Engineering a nanobody against a bacterial pyridoxamine 5'-phosphate oxidase domain protein

A phenylalanine on a helix marked the site approached by a 113-residue nanobody on its target, a bacterial pyridoxamine 5'-phosphate oxidase N-terminal domain-containing protein. All structures and binding outcomes described here were computed, not measured.

Target sequence: MTAKLKKEIFAYFKQTQPVYLATNDGNEPRVRPVTLIWFEEKFWIATGSSDAKVKQLFSNDNIEFCLPIKDDKNMGYIRGAGIAEIMEDLVTRTKIADNIEFIKHFWQDPSDPDFVLLHIDLQEIEYLPIGQMLATRMKI

Starting nanobody: DVQLVESGGGLVQPGGSLRLSCAASESISGIIALAWYRQGPGEQRELVAVIFSSGTTNYADSVKGRFTISRDNAKNMVYLLMSNLRPEDTAVYYCNRALKGPWGQGTQVTVSS

Predicted structure:
Amino acid sequence: MTAKLKKEIFAYFKQTQPVYLATNDGNEPRVRPVTLIWFEEKFWIATGSSDAKVKQLFSNDNIEFCLPIKDDKNMGYIRGAGIAEIMEDLVTRTKIADNIEFIKHFWQDPSDPDFVLLHIDLQEIEYLPIGQMLATRMKI
Amino acid sequence: DVQLVESGGGLVQPGGSLRLSCAASESISGIIALAWYRQGPGEQRELVAVIFSSGTTNYADSVKGRFTISRDNAKNMVYLLMSNLRPEDTAVYYCNRALKGPWGQGTQVTVSS
């Protein structure tokens, strides 16, 4: 992936934004909206320990998110594929919770045992630029 | 980093019970989730049970109602209590923190038919 293309793609990521996250439930695909966190050049997802997607990750930690992108007339997308990992480091959990406002509405204490912080080890990106017909898939 | 060592396996008759133990080299109190997996002859490794630091548990459908996962943070131990064992439960059982390697040697459970 060229430096110019990487800069173009990564300009679409905000600190928080809704994306669609795909997980595996045996042979069944599952998808739901989540808040994707882009913070300190890493991707994170905050979720609860009882959530169905967390259960699914213990059987298969491969994930893909889809970020729709658009202008006034046309659409595209960015799909990120990789591995979800549980972040257990309290310093990191505290830093994320202190900087990402919605987290403290659900888990007031970053040491809350119900607070699951996922790091996304991004391995591939598929990019369909706005208004284009063909996507490019690249390894990270 | 954290080493996990499995023990407690053995030969048991159908309908019998065993308790597997997983000893950690470091404190498990900060580990969000710990799990038991198993691998039968010629099979892929599969999730059996997971326990979160919150106390939340999840089980594979094949073991629900028969197996109980627990953790004892004070002793740095994770347990799998297996009841009403069946020949299809025959496998090497592994303790791990998610699907992440490295895997230990495991402990063999054999349920005689």
């Amino acid at each position: 992936m060229t430096a110019k293309l990487k800069k173009e793609i990564f300009a679409y990521f905000k600190q928080t934004q809704p994306v669609y996250l795909a997980t595996n439930d045996g042979n069944e695909p599952r998808v739901r909206p989540v808040t994707l966190i882009w913070f300190e050049e890493k991707f994170w997802i905050a979720t609860g320990s009882s959530d169905a997607k967390v259960k699914q990750l213990f059987s298969n930690d491969n994930i893909e998110f889809c970020l729709p992108i658009k202008d006034d007339k046309n659409m595209g997308y960015i799909r990120g594929a990789g591995i979800a990992e549980i972040m257990e480091d309290l310093v990191t959990r505290t830093k994320i919770a202190d900087n990402i406002e919605f987290i403290k509405h659900f888990w007031q204490d970053p040491s809350d045992p119900d607070f699951v912080l996922l790091h996304i080890d991004l391995q591939e990106i598929e990019y369909l630029p706005i208004g284009q017909m063909l996507a490019t898939r690249m390894k990270i | 980093d954290v080493q996990l060592v499995e023990s407690g396996g053995g030969l048991v008759q159908p309908g019998g019970s065993l308790r597997l133990s997983c000893a950690a080299s470091e404190s498990i109190s900060g580990i969000i989730a710990l799990a038991w997996y198993r691998q039968g002859p010629g099979e892929q490794r599969e999730l059996v049970a997971v326990i979160f630091s919150s106390g939340t548990t999840n089980y594979a459908d094949s073991v629900k109602g028969r197996f109980t996962i627990s953790r004892d943070n004070a002793k740095n131990m994770v347990y799998l209590l297996m009841s009403n064992l069946r020949p299809e439960d025959t496998a090497v059982y592994y303790c791990n923190r998610a699907l992440k390697g490295p895997w230990g040697q495991g402990t063999q459970v054999t349920v005689s038919s």

Numbering runs sequentially along each chain, not by an antibody scheme. At the start, binder Ala33, Leu47, Val50, Phe52, Ala98 and Leu99 surrounded target Phe58, whose backbone was hydrogen-bonded to binder Tyr37. Binder Ile32 and Arg97 engaged target Glu88. Each design was made by editing the best nanobody so far, the incumbent, and was compared with it.

The edits p.Val50Asp/p.Ser53Arg, both in CDR2, were predicted to impair binding. Binder Val50 had rested against target Phe58, while binder Ser53 had only grazed target Pro113. The new complex could not be modelled reliably. Burying a carboxylate beside an aromatic ring may have been costly, but neither edit was tested alone.

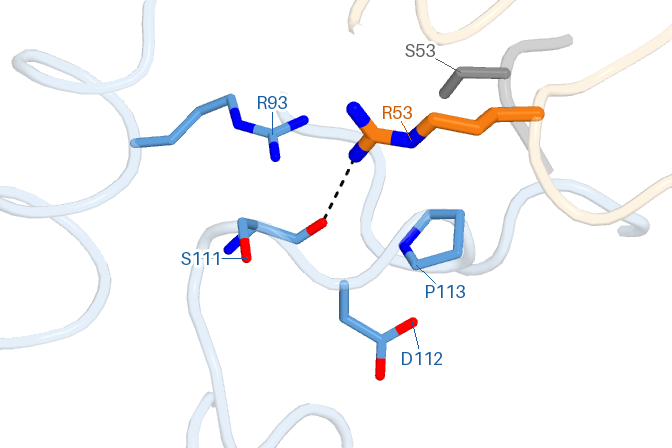
The p.Ser53Arg edit, with the old side chain in gray, the new one in orange, and target Arg93, Ser111, Asp112 and Pro113 in blue. These views use one predicted model apiece and draw its polar contacts as dashes; the text goes by what most predictions agree on, which may be fewer bonds.

With p.Gly30Phe in CDR1, predicted affinity decreased. The glycine had made marginal contact with target Glu88, and the edited nanobody's placement was too uncertain to explain the result. The starting design remained the incumbent.

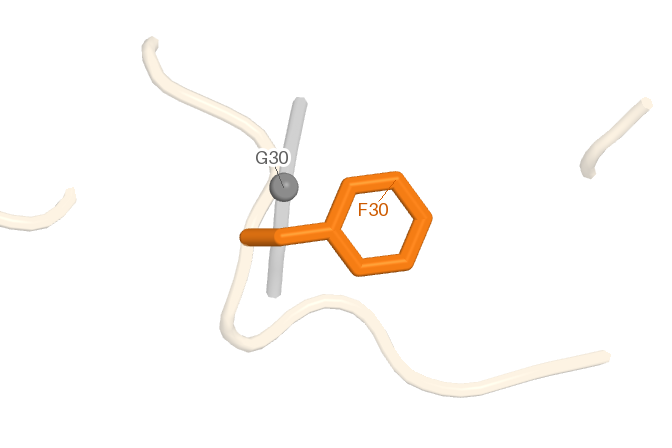
The p.Gly30Phe edit, with no target residue near enough to be drawn.

The pair p.Thr56Val/p.Ala98Thr was computed to be favorable and was carried forward. In CDR2, Thr56 had touched target Ser50, and valine, with a methyl in place of the hydroxyl, reached target Ser49 as well. In CDR3, Thr98 lost alanine's contact with target Phe58 and found no steady replacement. The added packing may have helped, although the two edits' contributions could not be separated.

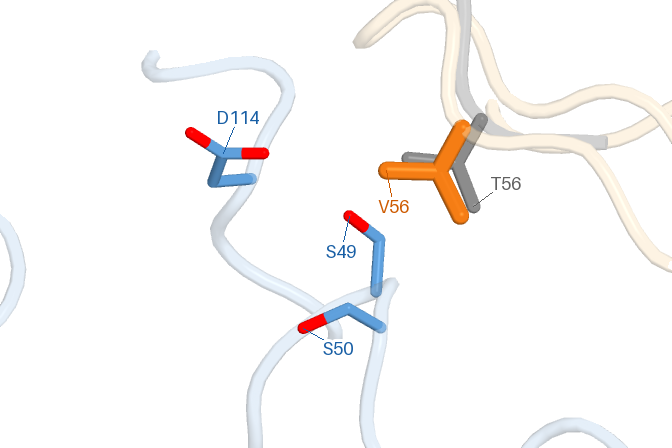
The p.Thr56Val edit beside target Ser49, Ser50 and Asp114.

After p.Ser54Asn in CDR2, the modelled interaction got weaker. Serine had hydrogen-bonded to target Ser49 and lain against target Pro113 and Asp114. Asparagine kept only the proline contact, and binder Ile32 drew away from target Ile86. The longer side chain probably fitted poorly against these target loops.

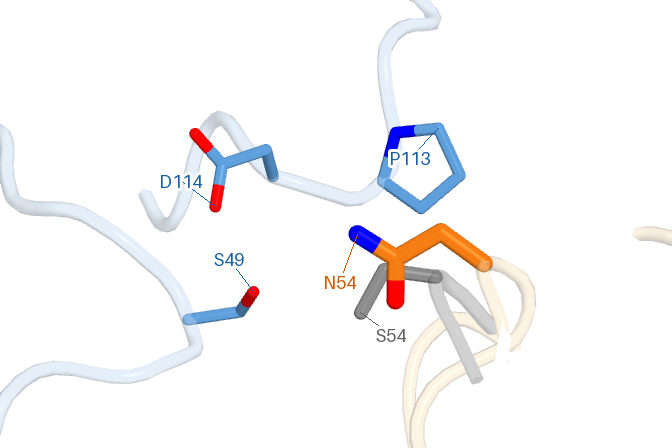
The p.Ser54Asn edit with target Ser49, Pro113 and Asp114.

The CDR2 edit p.Asn58His was predicted to improve binding greatly, giving a new incumbent. Asparagine had contacted only target Lys55. Histidine kept that contact, packed against target Ser50 and hydrogen-bonded to the backbone of target Ser49. Its ring, offering both a flat face and polar nitrogens, apparently suited this polar patch.

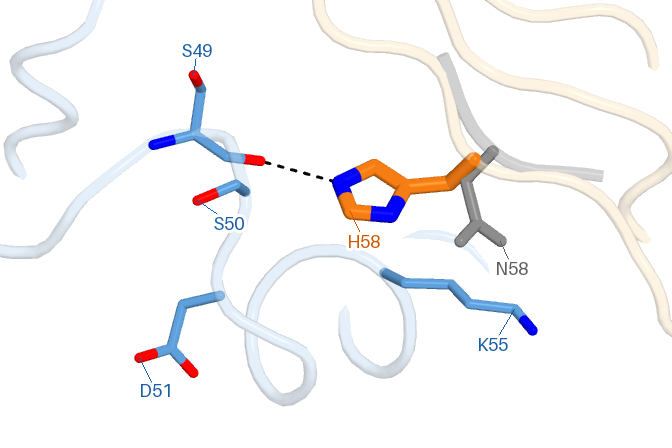
The p.Asn58His edit near target Ser49, Ser50, Asp51 and Lys55.

Predicted affinity increased with p.Ile32Gln in CDR1, and the edit was kept. Like isoleucine, glutamine packed against target Glu88 and bonded to it through the binder's main chain. It gave up contact with target Ile86 but gained hydrogen bonds to target Arg93 and the backbone of target Pro113 and Phe115. The amide seemed to satisfy polar groups that a hydrocarbon could not.

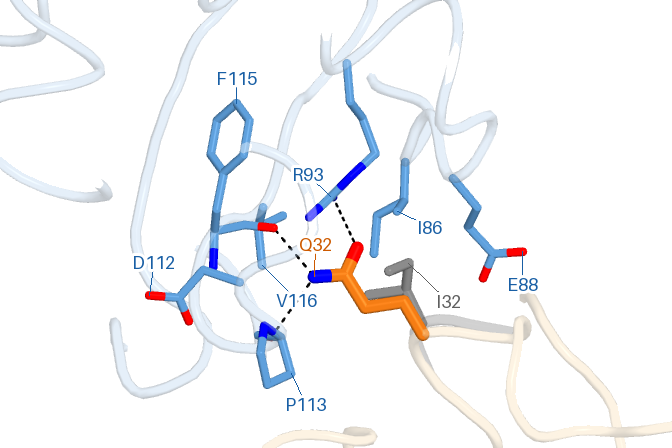
The p.Ile32Gln edit among target residues including Ile86, Glu88, Arg93, Pro113 and Phe115.

In CDR3, p.Arg97Ile was computed to be strongly unfavorable. Arginine had formed a salt bridge with target Glu88, whereas the short, uncharged isoleucine merely brushed target Glu88 and Phe58. Losing the ion pair probably outweighed a new contact between binder Leu47 and target Ser59.

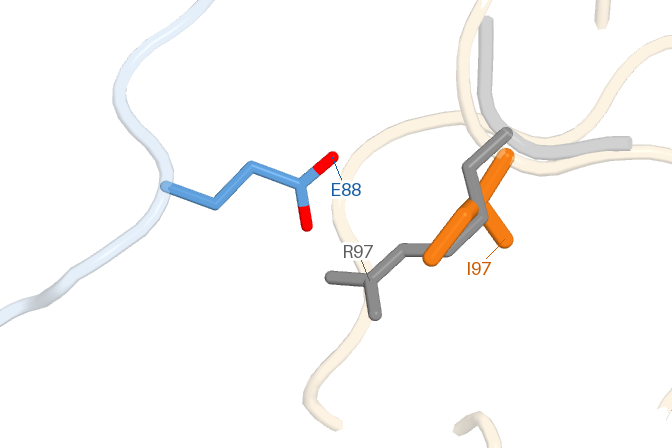
The p.Arg97Ile edit opposite target Glu88.

The CDR3 edit p.Leu99Ile left predicted affinity essentially unchanged, so the incumbent stayed. Leucine had lain along target Phe58, Ser59, Asn60 and Asp61. Its isomer retained only the aspartate contact, while binder Leu47 picked up target Ser59. Packing here appeared to tolerate some rearrangement.

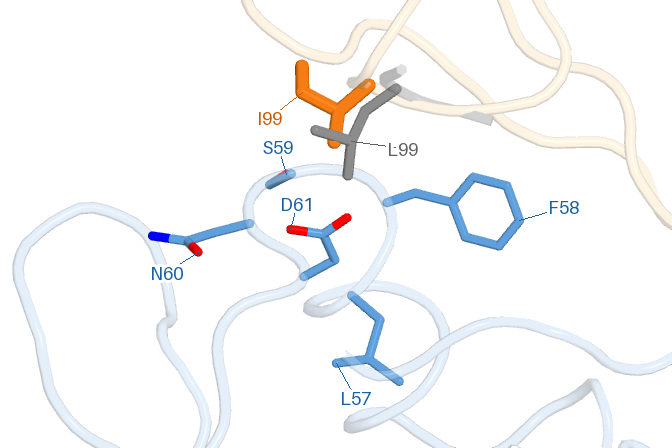
The p.Leu99Ile edit alongside target Leu57 through Asp61.

For p.Arg97His, predicted affinity was lower. Histidine, shorter than arginine and mostly neutral, scarcely reached target Glu88 and made no salt bridge. Binder Lys100 also lost its salt bridge to target Asp61, although binder Leu47 gained contact with target Ser59. The result again suggested a need for reach and positive charge at position 97.

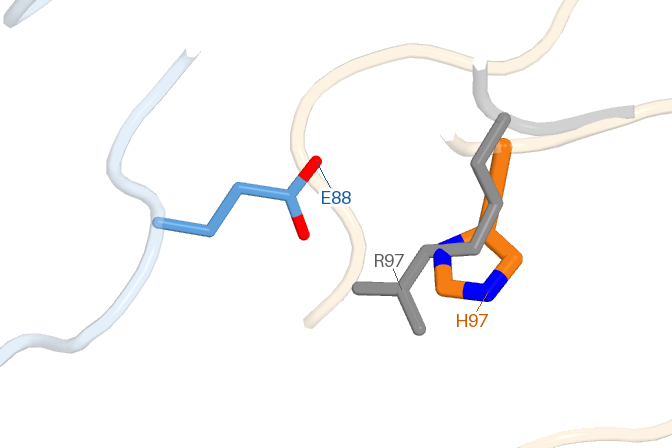
The p.Arg97His edit opposite target Glu88.

The combination p.Gln32Ile/p.Phe52Trp made the modelled interaction much weaker. Isoleucine touched target Glu88 and Arg93 but made none of glutamine's hydrogen bonds. In CDR2, tryptophan met the same target residues as phenylalanine: Ser49, Val54, Phe58, Ile86 and Val116. Meanwhile, binder Val56 lost target Ser49, and binder Leu99 lost target Phe58 and Asp61. Reversing the earlier glutamine edit probably contributed, and the larger ring may have displaced its neighbors, but its effect was not isolated.

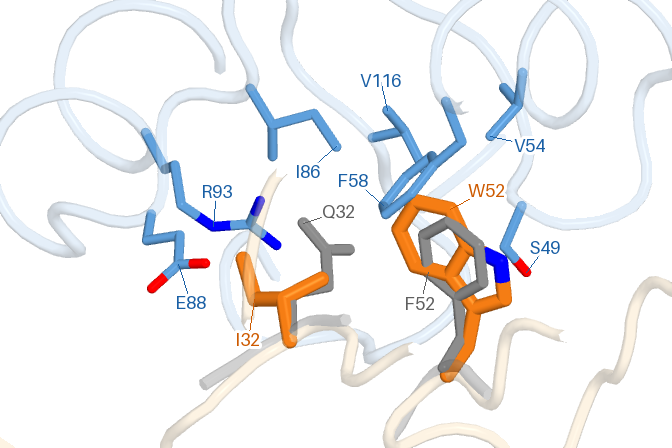
The p.Gln32Ile/p.Phe52Trp edits with target Ser49, Val54, Phe58, Ile86, Glu88, Arg93 and Val116.

The edit p.Val56Ile was computed to be neutral and was not adopted. Both side chains rested on target Ser49 and Ser50, so the extra carbon found no new partner.

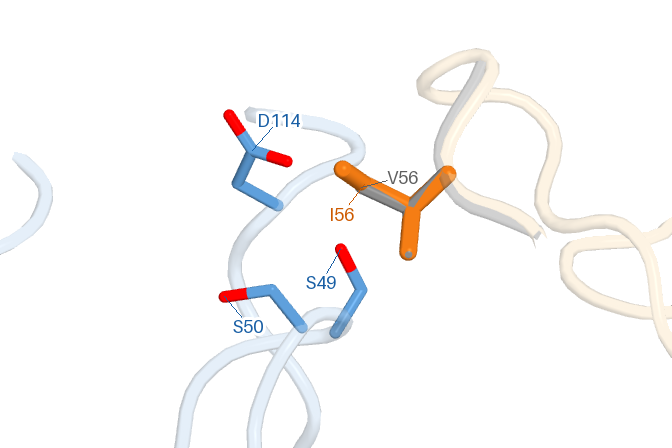
The p.Val56Ile edit beside target Ser49, Ser50 and Asp114.

With p.Ser54Gly, the modelled interaction got stronger, and this design became the incumbent. Glycine gave up the hydrogen bond to target Ser49 and the contact with target Asp114, and only skimmed target Pro113. Binder Leu47 gained target Ser59, while binder Phe52 lost target Ile86. These contacts did not explain the gain. Relief of crowding or backbone strain was plausible, and would also fit the asparagine result.

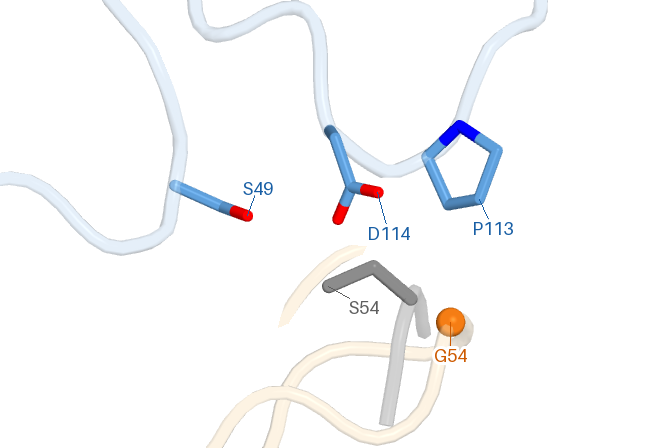
The p.Ser54Gly edit with target Ser49, Pro113 and Asp114.

Together, p.Gly54Leu/p.Leu99Val were predicted to impair binding severely. The new leucine packed against target Pro113, and the valine added target Ser59 to the existing contacts with target Phe58 and Asp61. Binder Gln32 gained a hydrogen bond to target Arg93, a link that came and went between designs, and binder Lys100 packed against target Asp61. Added contact was thus a poor guide. Bulk at binder position 54 was a reasonable suspect, though the valine could have shared the blame.

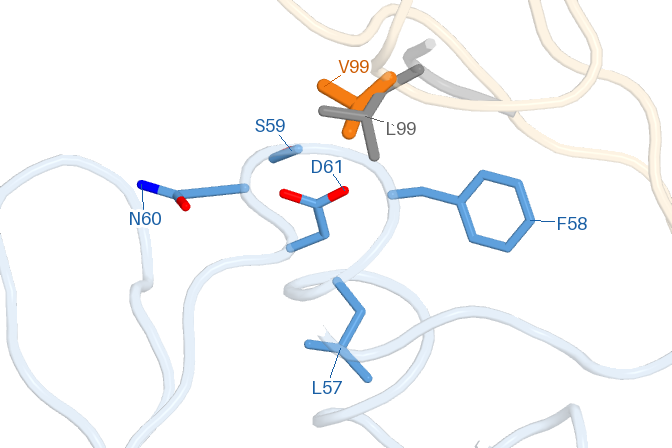
The p.Leu99Val edit alongside target Leu57 through Asp61.

Repeated on the glycine-bearing incumbent, p.Val56Ile made no appreciable difference to predicted affinity. The contacts were still with target Ser49 and Ser50, and valine was retained.

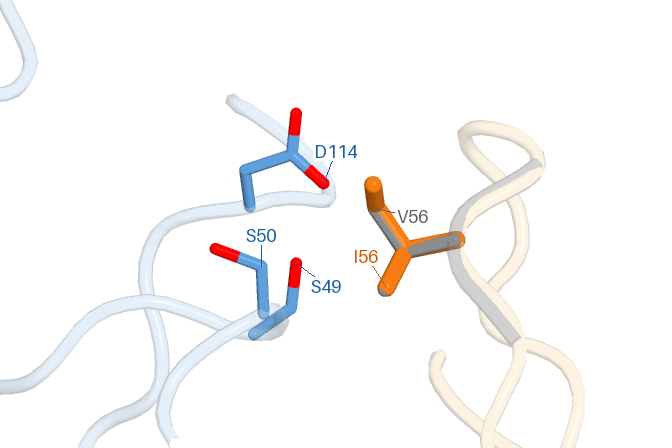
The p.Val56Ile edit near target Ser49, Ser50 and Asp114.

Predicted affinity held steady with p.Thr98Gly, which was not carried forward. Threonine had lacked a stable target partner, and glycine lightly touched target Phe58. Binder Gln32 bonded to target Arg93, while the salt bridge from binder Lys100 to target Asp61 disappeared. The threonine side chain seemed to matter little.

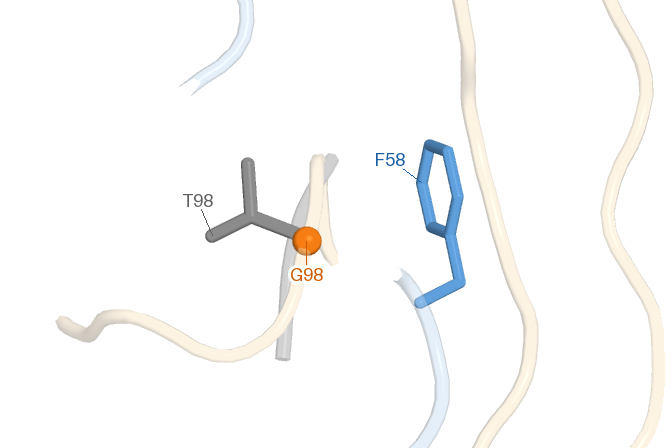
The p.Thr98Gly edit near target Phe58.

With p.Val56Asn/p.Arg97Ser, predicted affinity decreased sharply. Asparagine exchanged valine's packing for hydrogen bonds to target Ser49 and Asp114, and binder Gln32 bonded to target Arg93. Serine, however, hardly reached target Glu88. The missing salt bridge was a likely cause, given the other arginine replacements, but a cost from asparagine could not be excluded.

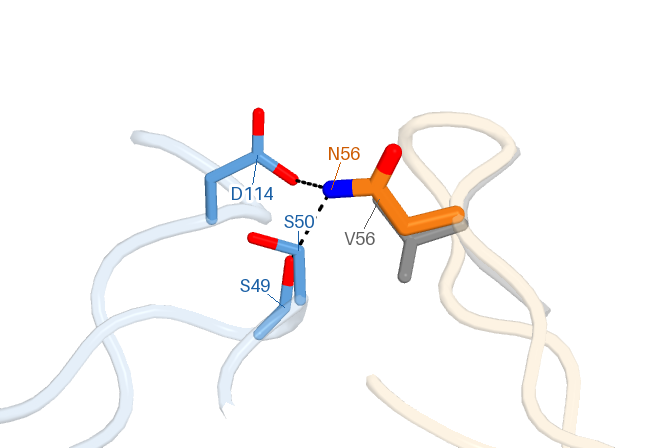
The p.Val56Asn edit beside target Ser49, Ser50 and Asp114.

The best design overall carried p.Ile32Gln/p.Ser54Gly/p.Thr56Val/p.Asn58His/p.Ala98Thr. Its predicted affinity was much higher than that of the starting nanobody, and its interface was modelled with confidence.

Final nanobody: DVQLVESGGGLVQPGGSLRLSCAASESISGIQALAWYRQGPGEQRELVAVIFSGGVTHYADSVKGRFTISRDNAKNMVYLLMSNLRPEDTAVYYCNRTLKGPWGQGTQVTVSS

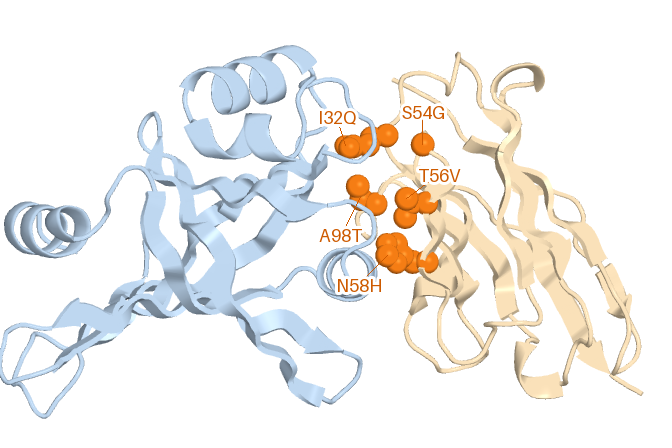
The whole final complex, with the target in pale blue, the binder in pale orange and the side chains that differ from the start as orange spheres.

The predictions favored a binder that enclosed target Phe58 with nonpolar side chains at positions 33, 47, 50, 52 and 99, and bonded to its backbone through Tyr37, although most of these positions were never varied alone. Around that core they favored specific polar partners: Arg97 for target Glu88, His58 for the backbone of target Ser49, and Gln32 for the backbone of target Pro113 and Phe115. In the binder, glycine did best of the residues tried at 54, while valine or isoleucine served at 56, threonine or glycine at 98, and leucine or isoleucine at 99.

The predictions argued against replacing binder Arg97, enlarging position 54 or putting phenylalanine at 30. They cast less certain doubt on aspartate at 50, tryptophan at 52 and arginine at 53, each of which was seen only alongside another edit.